Side-chain substitutions in a nanobody directed at a DUF167 protein

The site on this DUF167 domain-containing protein poses a mixed chemical problem. Two adjacent phenylalanines on a helix offer a hydrophobic patch, but lysines, arginines and glutamates lie around them. A binder has to cover the rings while accommodating charged groups that are costly to remove from water.

Target sequence: MKEVIKVIVKPNASKFAIKKKDNYYIVSVKSVAENGKANMELIRELRKFFGRRVRIIRGVKSRKKIIEIS

Starting nanobody (VHH): DVQLQESGGGLVQAGGSLRLSCAASGSISSLQPIGWWRQAPGKEREFVARIIFGRDIQLADSVKGRFTISIDSAENTLALQMNRLKPEDTAVYYCFAYNGDAYWGQGTQVTVSS

This is the structural model for those sequences.
Amino acid sequence: MKEVIKVIVKPNASKFAIKKKDNYYIVSVKSVAENGKANMELIRELRKFFGRRVRIIRGVKSRKKIIEIS
Amino acid sequence: DVQLQESGGGLVQAGGSLRLSCAASGSISSLQPIGWWRQAPGKEREFVARIIFGRDIQLADSVKGRFTISIDSAENTLALQMNRLKPEDTAVYYCFAYNGDAYWGQGTQVTVSS
Repeated sequence: MKEVIKVIVKPNASKFAIKKKDNYYIVSVKSVAENGKANMELIRELRKFFGRRVRIIRGVKSRKKIIEIS
Repeated sequence: DVQLQESGGGLVQAGGSLRLSCAASGSISSLQPIGWWRQAPGKEREFVARIIFGRDIQLADSVKGRFTISIDSAENTLALQMNRLKPEDTAVYYCFAYNGDAYWGQGTQVTVSS
């Protein structure tokens, strides 16, 4: 069963953090928003957090992303 | 390192109930999200239920109204109360926890006969 979530990414944070709001997540990543580094950290950490496969299906170059969890 | 141990699996007739428990070696309050996943033979592991930050409960659509997830802080255990069980609920059930790293239990078999 696939799950779709909305994420707002905050790059360049001092530490990784996940906050859940009513209908989206705010995710702080330590990586810069360059050369896919923030996206790679986001995917890696969300895979741990959800225990599932994770990929960005929309908003690859945007802080506002749609994430598929499968 | 966190160790997770499931218990409470078994054989039950359709319409019956089972209660699964997951004991953690570390404090469960620091393990968020914490939850349950299941895997039937030949199928991909699927999400069942989880608690995020001690209060946000999420359930898979297929189990809403039938399963209840809870934390027993005094016993330091996670529980899954499974009611109105169906043969489709037959699977190995895994405890899952996160504290920056992901941890999985070894699983407990639940078999629902028709």

Numbering is sequential along each chain and follows no antibody scheme. Target residues are labelled as such, and all others belong to the binder. All structures and outcomes here come from computation, and none from measurement.

In the starting model, the three CDR loops and two framework residues, W37 and F47, meet the surface around target F49 and F50. Each trial modifies the baseline, the best design up to that point.

Trial 1. I52→T + G100→Y alters two loops. I52 in CDR2 rests against target K20 and F49, while G100 in CDR3 grazes target E45 and K48. This variant is predicted to bind less tightly than the baseline. It has no reliable modelled pose, so lost hydrophobic surface at 52 cannot be separated from added bulk at 100.

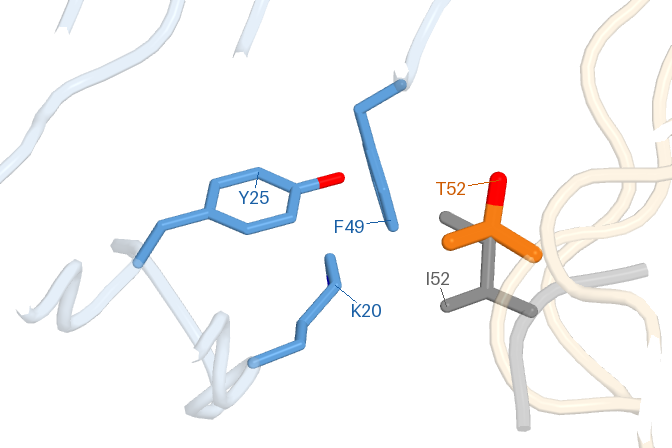
I52→T is shown with target K20, Y25 and F49, with the old side chain in gray, the new one in orange and target residues in blue. These views use one predicted model apiece and draw its polar contacts as dashes; some don't hold up in repeat predictions, and the text doesn't count them.

Trial 2. I34→V shortens a CDR1 residue that has no stable contact with the target. The computation leaves binding essentially unchanged, and the baseline stays. Valine makes no stable contact either, which probably explains the tolerance, although I52 loses touch with target F49 and R50 no longer lies near the like charge of target R52.

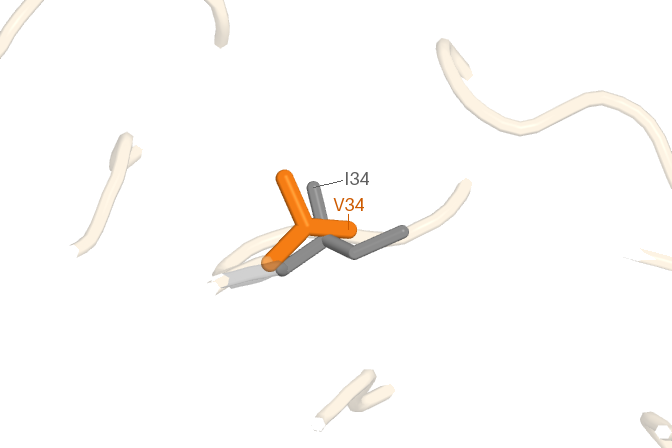
I34→V is shown with no target residue close enough to draw.

Trial 3. Y98→W enlarges a CDR3 ring that lies against target K48 and F49. The substitution is predicted to disfavor binding. The variant cannot be placed with confidence, but one possibility is that the larger indole fits poorly against this part of the helix.

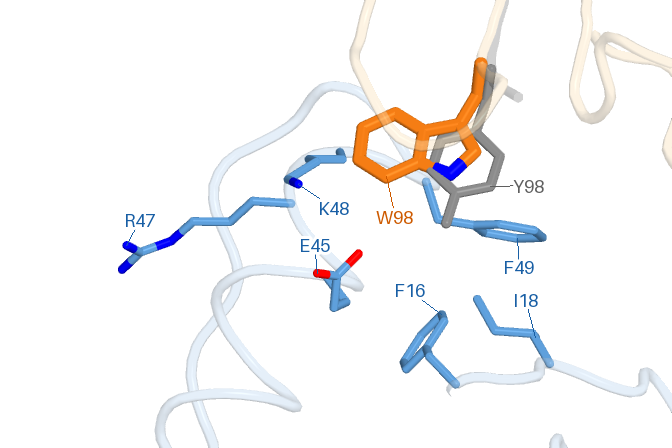
Y98→W is laid onto the baseline pose, near target E45, K48 and F49.

Trial 4. S29→N + Q58→T changes a CDR1 residue without lasting target contact and a CDR2 residue that brushes target E3, K20 and Y25. Versus the baseline, this variant is expected to be much the stronger binder, and both substitutions are carried forward. N29 still makes no lasting contact, T58 lightly touches target M1 and E3, and F47 gains packing against target M1. The shorter threonine may let the target's N-terminus settle against the framework, but neither substitution is tested alone.

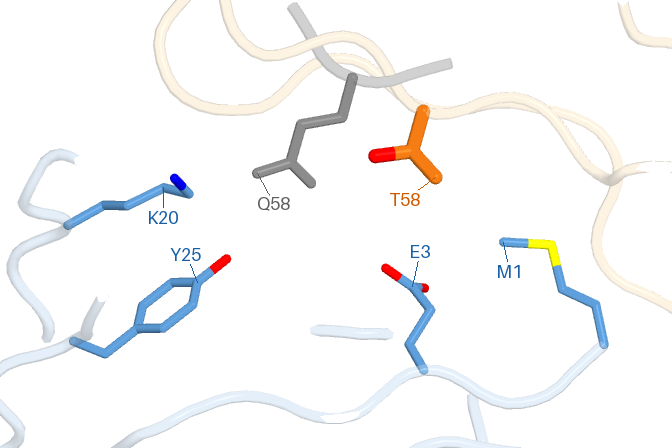
Q58→T is shown with target M1, E3, K20 and Y25.

Trial 5. F96→D + A102→E puts two acids into CDR3, where F96 covers target F50 and G51 and A102 touches target K48. The variant is predicted to bind far less tightly than the baseline. No dependable pose emerges. Despite the basic residues nearby, exchanging nonpolar contacts for carboxylates may cost more in packing and desolvation than charge attraction returns.

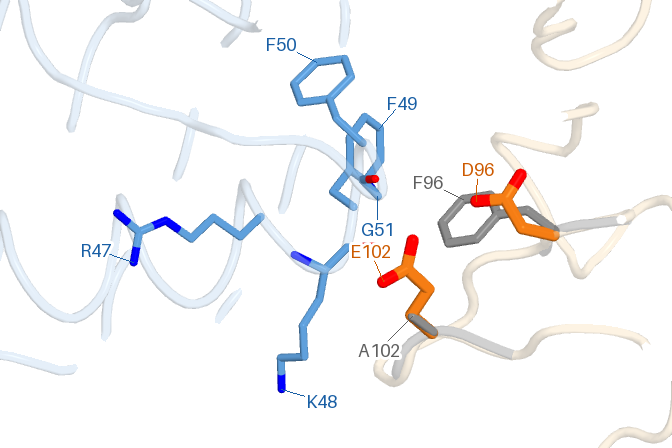
F96→D + A102→E is laid onto the baseline pose, near target K48, F49, F50 and G51.

Trial 6. T58→Y + Y98→F adds a ring where threonine skims target M1 and E3, and removes the hydroxyl from the ring on target K48 and F49. In the computational screen, the pair greatly weakens binding. The resulting pose is uncertain. Tyrosine may crowd the target's N-terminus, although this trial does not separate the two changes.

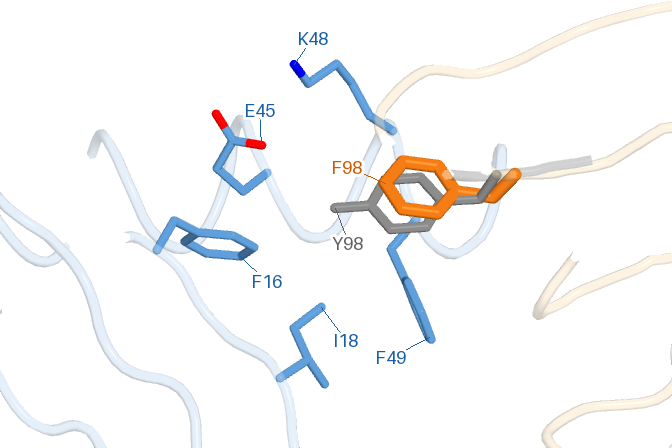
Y98→F is shown with target residues including E45, K48 and F49.

Trial 7. D56→Q + Y98→F neutralizes a CDR2 aspartate that lies against target K20 and forms a salt bridge with it, and again trims the ring beside target K48 and F49. The combination strongly disfavors modelled binding. No trustworthy pose is available, but glutamine cannot preserve the ion pair, making its loss a plausible cause.

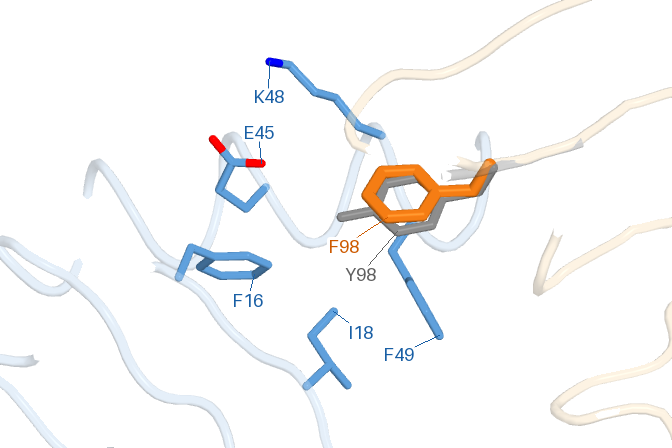
Y98→F is shown among target F16, I18, E45, K48 and F49.

Trial 8. R55→Q + F96→V replaces a CDR2 arginine with no persistent target contact and the ring over target F50 and G51. Against the baseline, the variant is predicted to be a much weaker binder. Its placement is unresolved. Valine probably cannot cover the same surface as phenylalanine, though an effect from position 55 is not excluded.

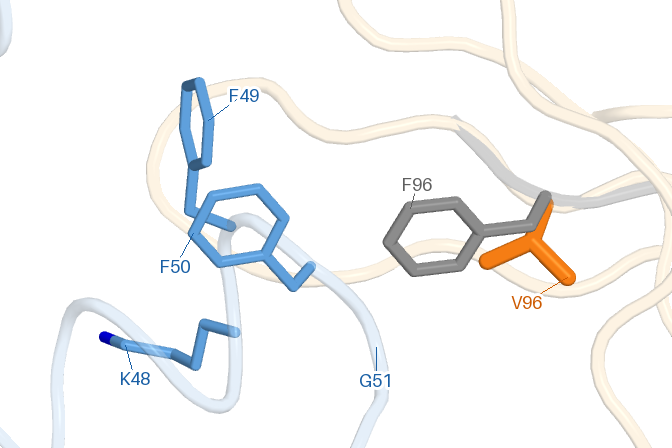
F96→V is laid onto the baseline pose, beside target K48, F49, F50 and G51.

Trial 9. F96→W enlarges the same ring on target F50 and G51. This variant is computed to bind far less tightly than the baseline. Tryptophan touches target F49, F50 and G51, while I52 gains contact with target F50 and T58 with target M1. However, W37 leaves target F50, A102 leaves target K48, and framework E44 loses its salt bridge to target R53. The extra bulk appears to shift the interface at the expense of other contacts.

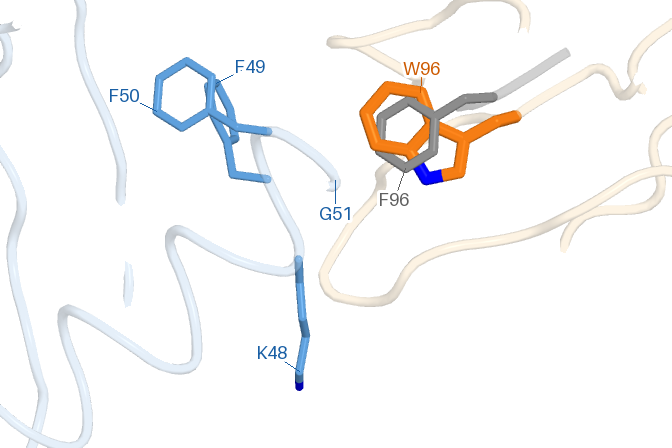
F96→W is shown with target K48, F49, F50 and G51.

Trial 10. G100→Q + A102→T adds polar groups to CDR3, where glycine grazes target E45 and K48 and alanine rests on target K48. The pair is predicted to weaken binding. T102 forms a hydrogen bond to the backbone of target K48 and Q100 remains marginal, while packing is lost between W37 and target F50 and between D56 and target K20. Either larger residue could be disturbing the fit enough to outweigh the new bond.

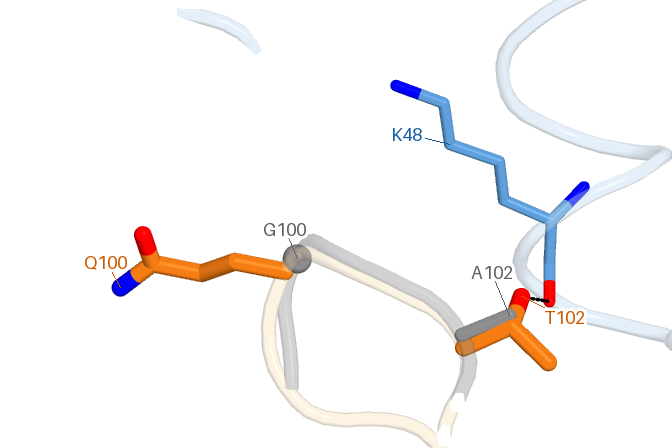
G100→Q + A102→T is shown beside target K48.

Trial 11. I34→V + A102→S shortens the noncontacting CDR1 residue and adds a hydroxyl to the alanine on target K48. Together they favor predicted binding, and both enter the baseline. S102 hydrogen-bonds to the backbone of target K48, while V34 stays out of steady contact. Because I34→V alone is neutral on the starting design, serine is the likelier contributor. It makes the same bond as threonine without the packing losses of trial 10.

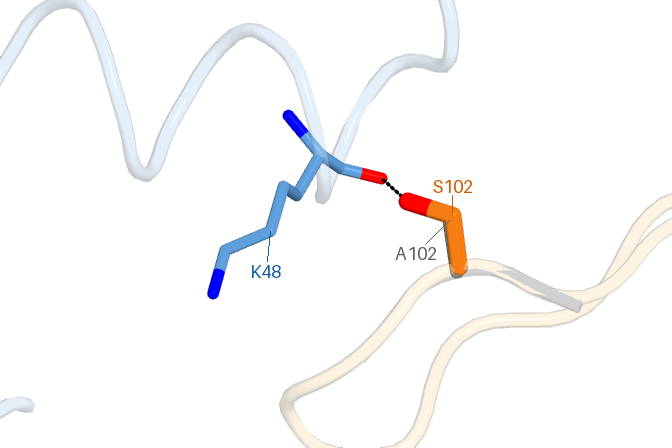
A102→S is shown beside target K48.

Trial 12. P33→L replaces a CDR1 proline that touches target F49. Versus the baseline, this variant is expected to be a far stronger binder, and it is carried forward. Leucine reaches both target F49 and F50, and F53 in CDR2 gains contact with target K19. The longer aliphatic side chain probably buries more of the hydrophobic patch.

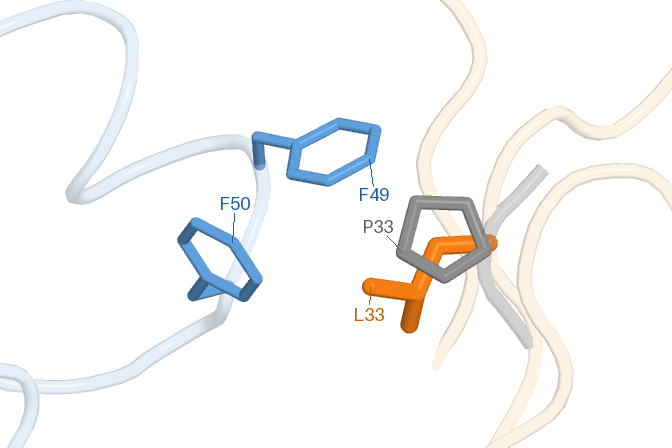
P33→L is shown with target F49 and F50.

Trial 13. F96→H + Y98→R changes two CDR3 rings, the first now contacting target F49, F50 and G51 and the second target K48 and F49. The variant is predicted to bind much less tightly than the baseline. It adopts no convincing pose. Histidine brings polarity to the hydrophobic patch and arginine puts a positive charge near target K48, and either could be responsible.

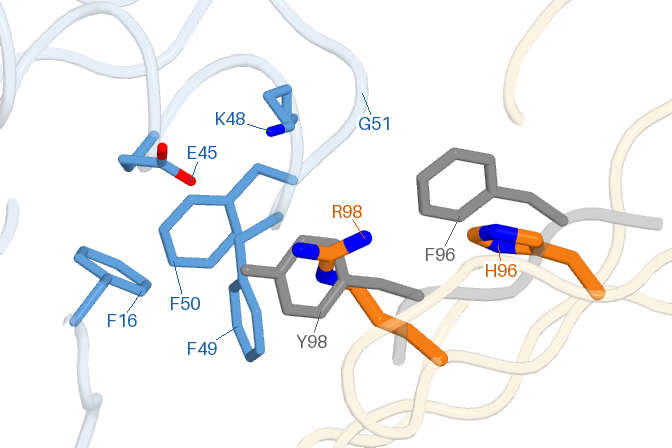
F96→H + Y98→R is shown with target E45, K48, F49, F50 and G51.

Trial 14. L33→I exchanges the leucine on target F49 and F50 for its isomer. Computed binding weakens sharply. Isoleucine still touches both rings, but F53 loses contact with target K19. Branching next to the backbone may alter how the loop sits, although the contacts hardly explain so large an effect.

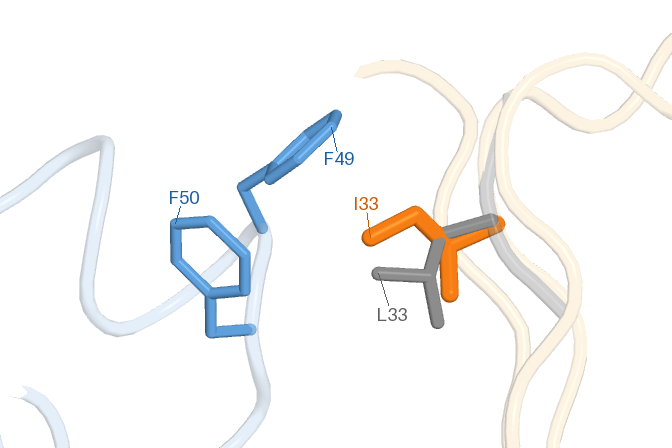
L33→I is shown with target F49 and F50.

Trial 15. L33→R + R50→L puts a charge at the position on target F49 and F50 and removes one from CDR2. There, R50 forms a salt bridge with target E3, leans on target F50 and lies near target R52. The exchange is predicted to disfavor binding strongly. No reliable pose results. Charge on the hydrophobic patch, loss of the salt bridge, or both probably outweigh any relief of repulsion between the arginines.

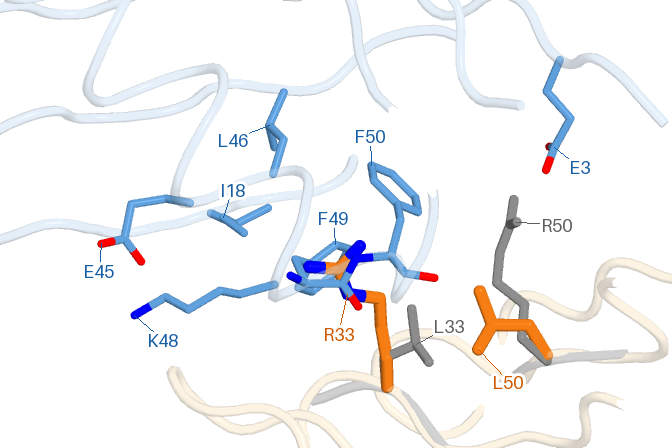
L33→R + R50→L is laid onto the baseline pose, near target E3, F49 and F50.

Trial 16. Y98→F + G100→S removes the hydroxyl from the ring on target K48 and F49 and replaces the glycine that brushes target E45 and K48. The variant is expected to be about as good a binder as the baseline, which is retained. F98 keeps both contacts, and S100 only grazes target K48. The ring therefore seems to matter more than its hydroxyl, which points to T58→Y and D56→Q as the likelier causes in trials 6 and 7.

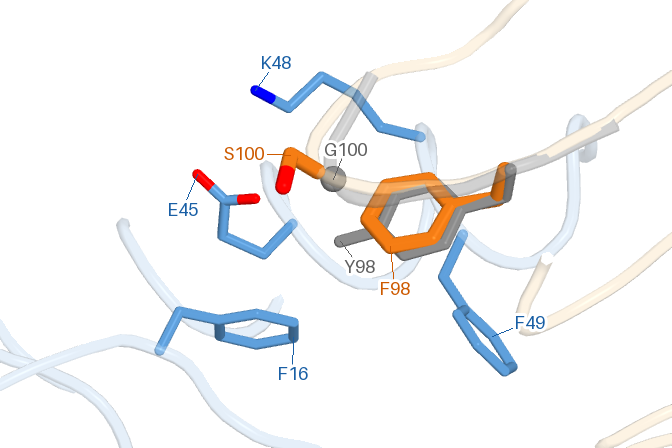
Y98→F + G100→S is shown with target F16, E45, K48 and F49.

Trial 17. L33→F places an aromatic ring where leucine meets target F49 and F50. This variant is predicted to bind far less tightly than the baseline. Phenylalanine contacts both target rings, but R50 no longer lies against target F50. The larger, more rigid side chain may compete with R50 for space.

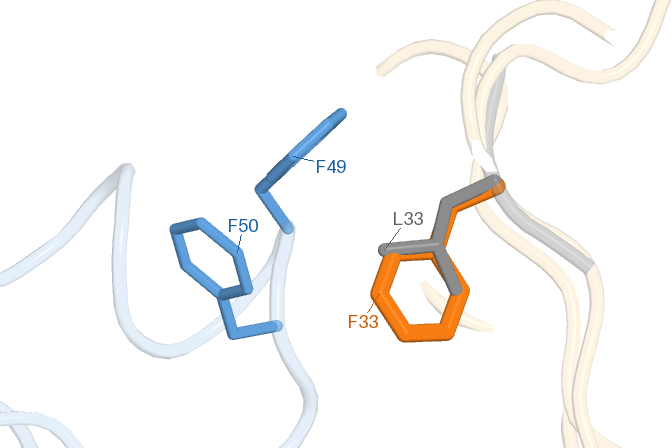
L33→F is shown with target F49 and F50.

The best design overall is that of trial 12, carrying S29→N + P33→L + I34→V + Q58→T + A102→S. Its interface is modelled with confidence, and its predicted binding is far stronger than that of the starting nanobody.

Final sequence: DVQLQESGGGLVQAGGSLRLSCAASGSINSLQLVGWWRQAPGKEREFVARIIFGRDITLADSVKGRFTISIDSAENTLALQMNRLKPEDTAVYYCFAYNGDSYWGQGTQVTVSS

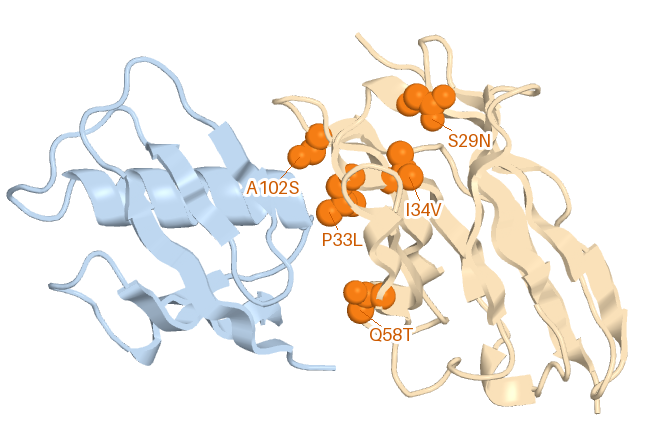
The final complex is shown with the target in pale blue, the binder in pale orange and side chains that differ from the start as orange spheres.

The predictions favor a closely fitted hydrophobic cover over target F49, F50 and G51. Leucine is preferred at 33, phenylalanine at 96, and tyrosine or probably phenylalanine at 98, with W37 and I52 completing the cover. Alongside it, F47 rests on target M1 and R52, and F53 on target K19 and K20.

Around the rim, the favored design keeps three salt bridges: E44 to target R53, R50 to target E3 and D56 to target K20. Small hydroxyl-bearing residues appear to suit the edges, with serine at 102 bonding to the backbone of target K48 and threonine at 58 lying near the target's N-terminus, although each is tested only alongside another substitution.

The predictions argue against polar or charged replacements over the phenylalanine patch and against removing the partners of target E3 and K20, again on evidence from paired substitutions. Single substitutions argue directly against tryptophan at 96 or 98 and against isoleucine or phenylalanine at 33. At these positions, modelled binding depends on the size and shape of a side chain as well as its hydrophobicity.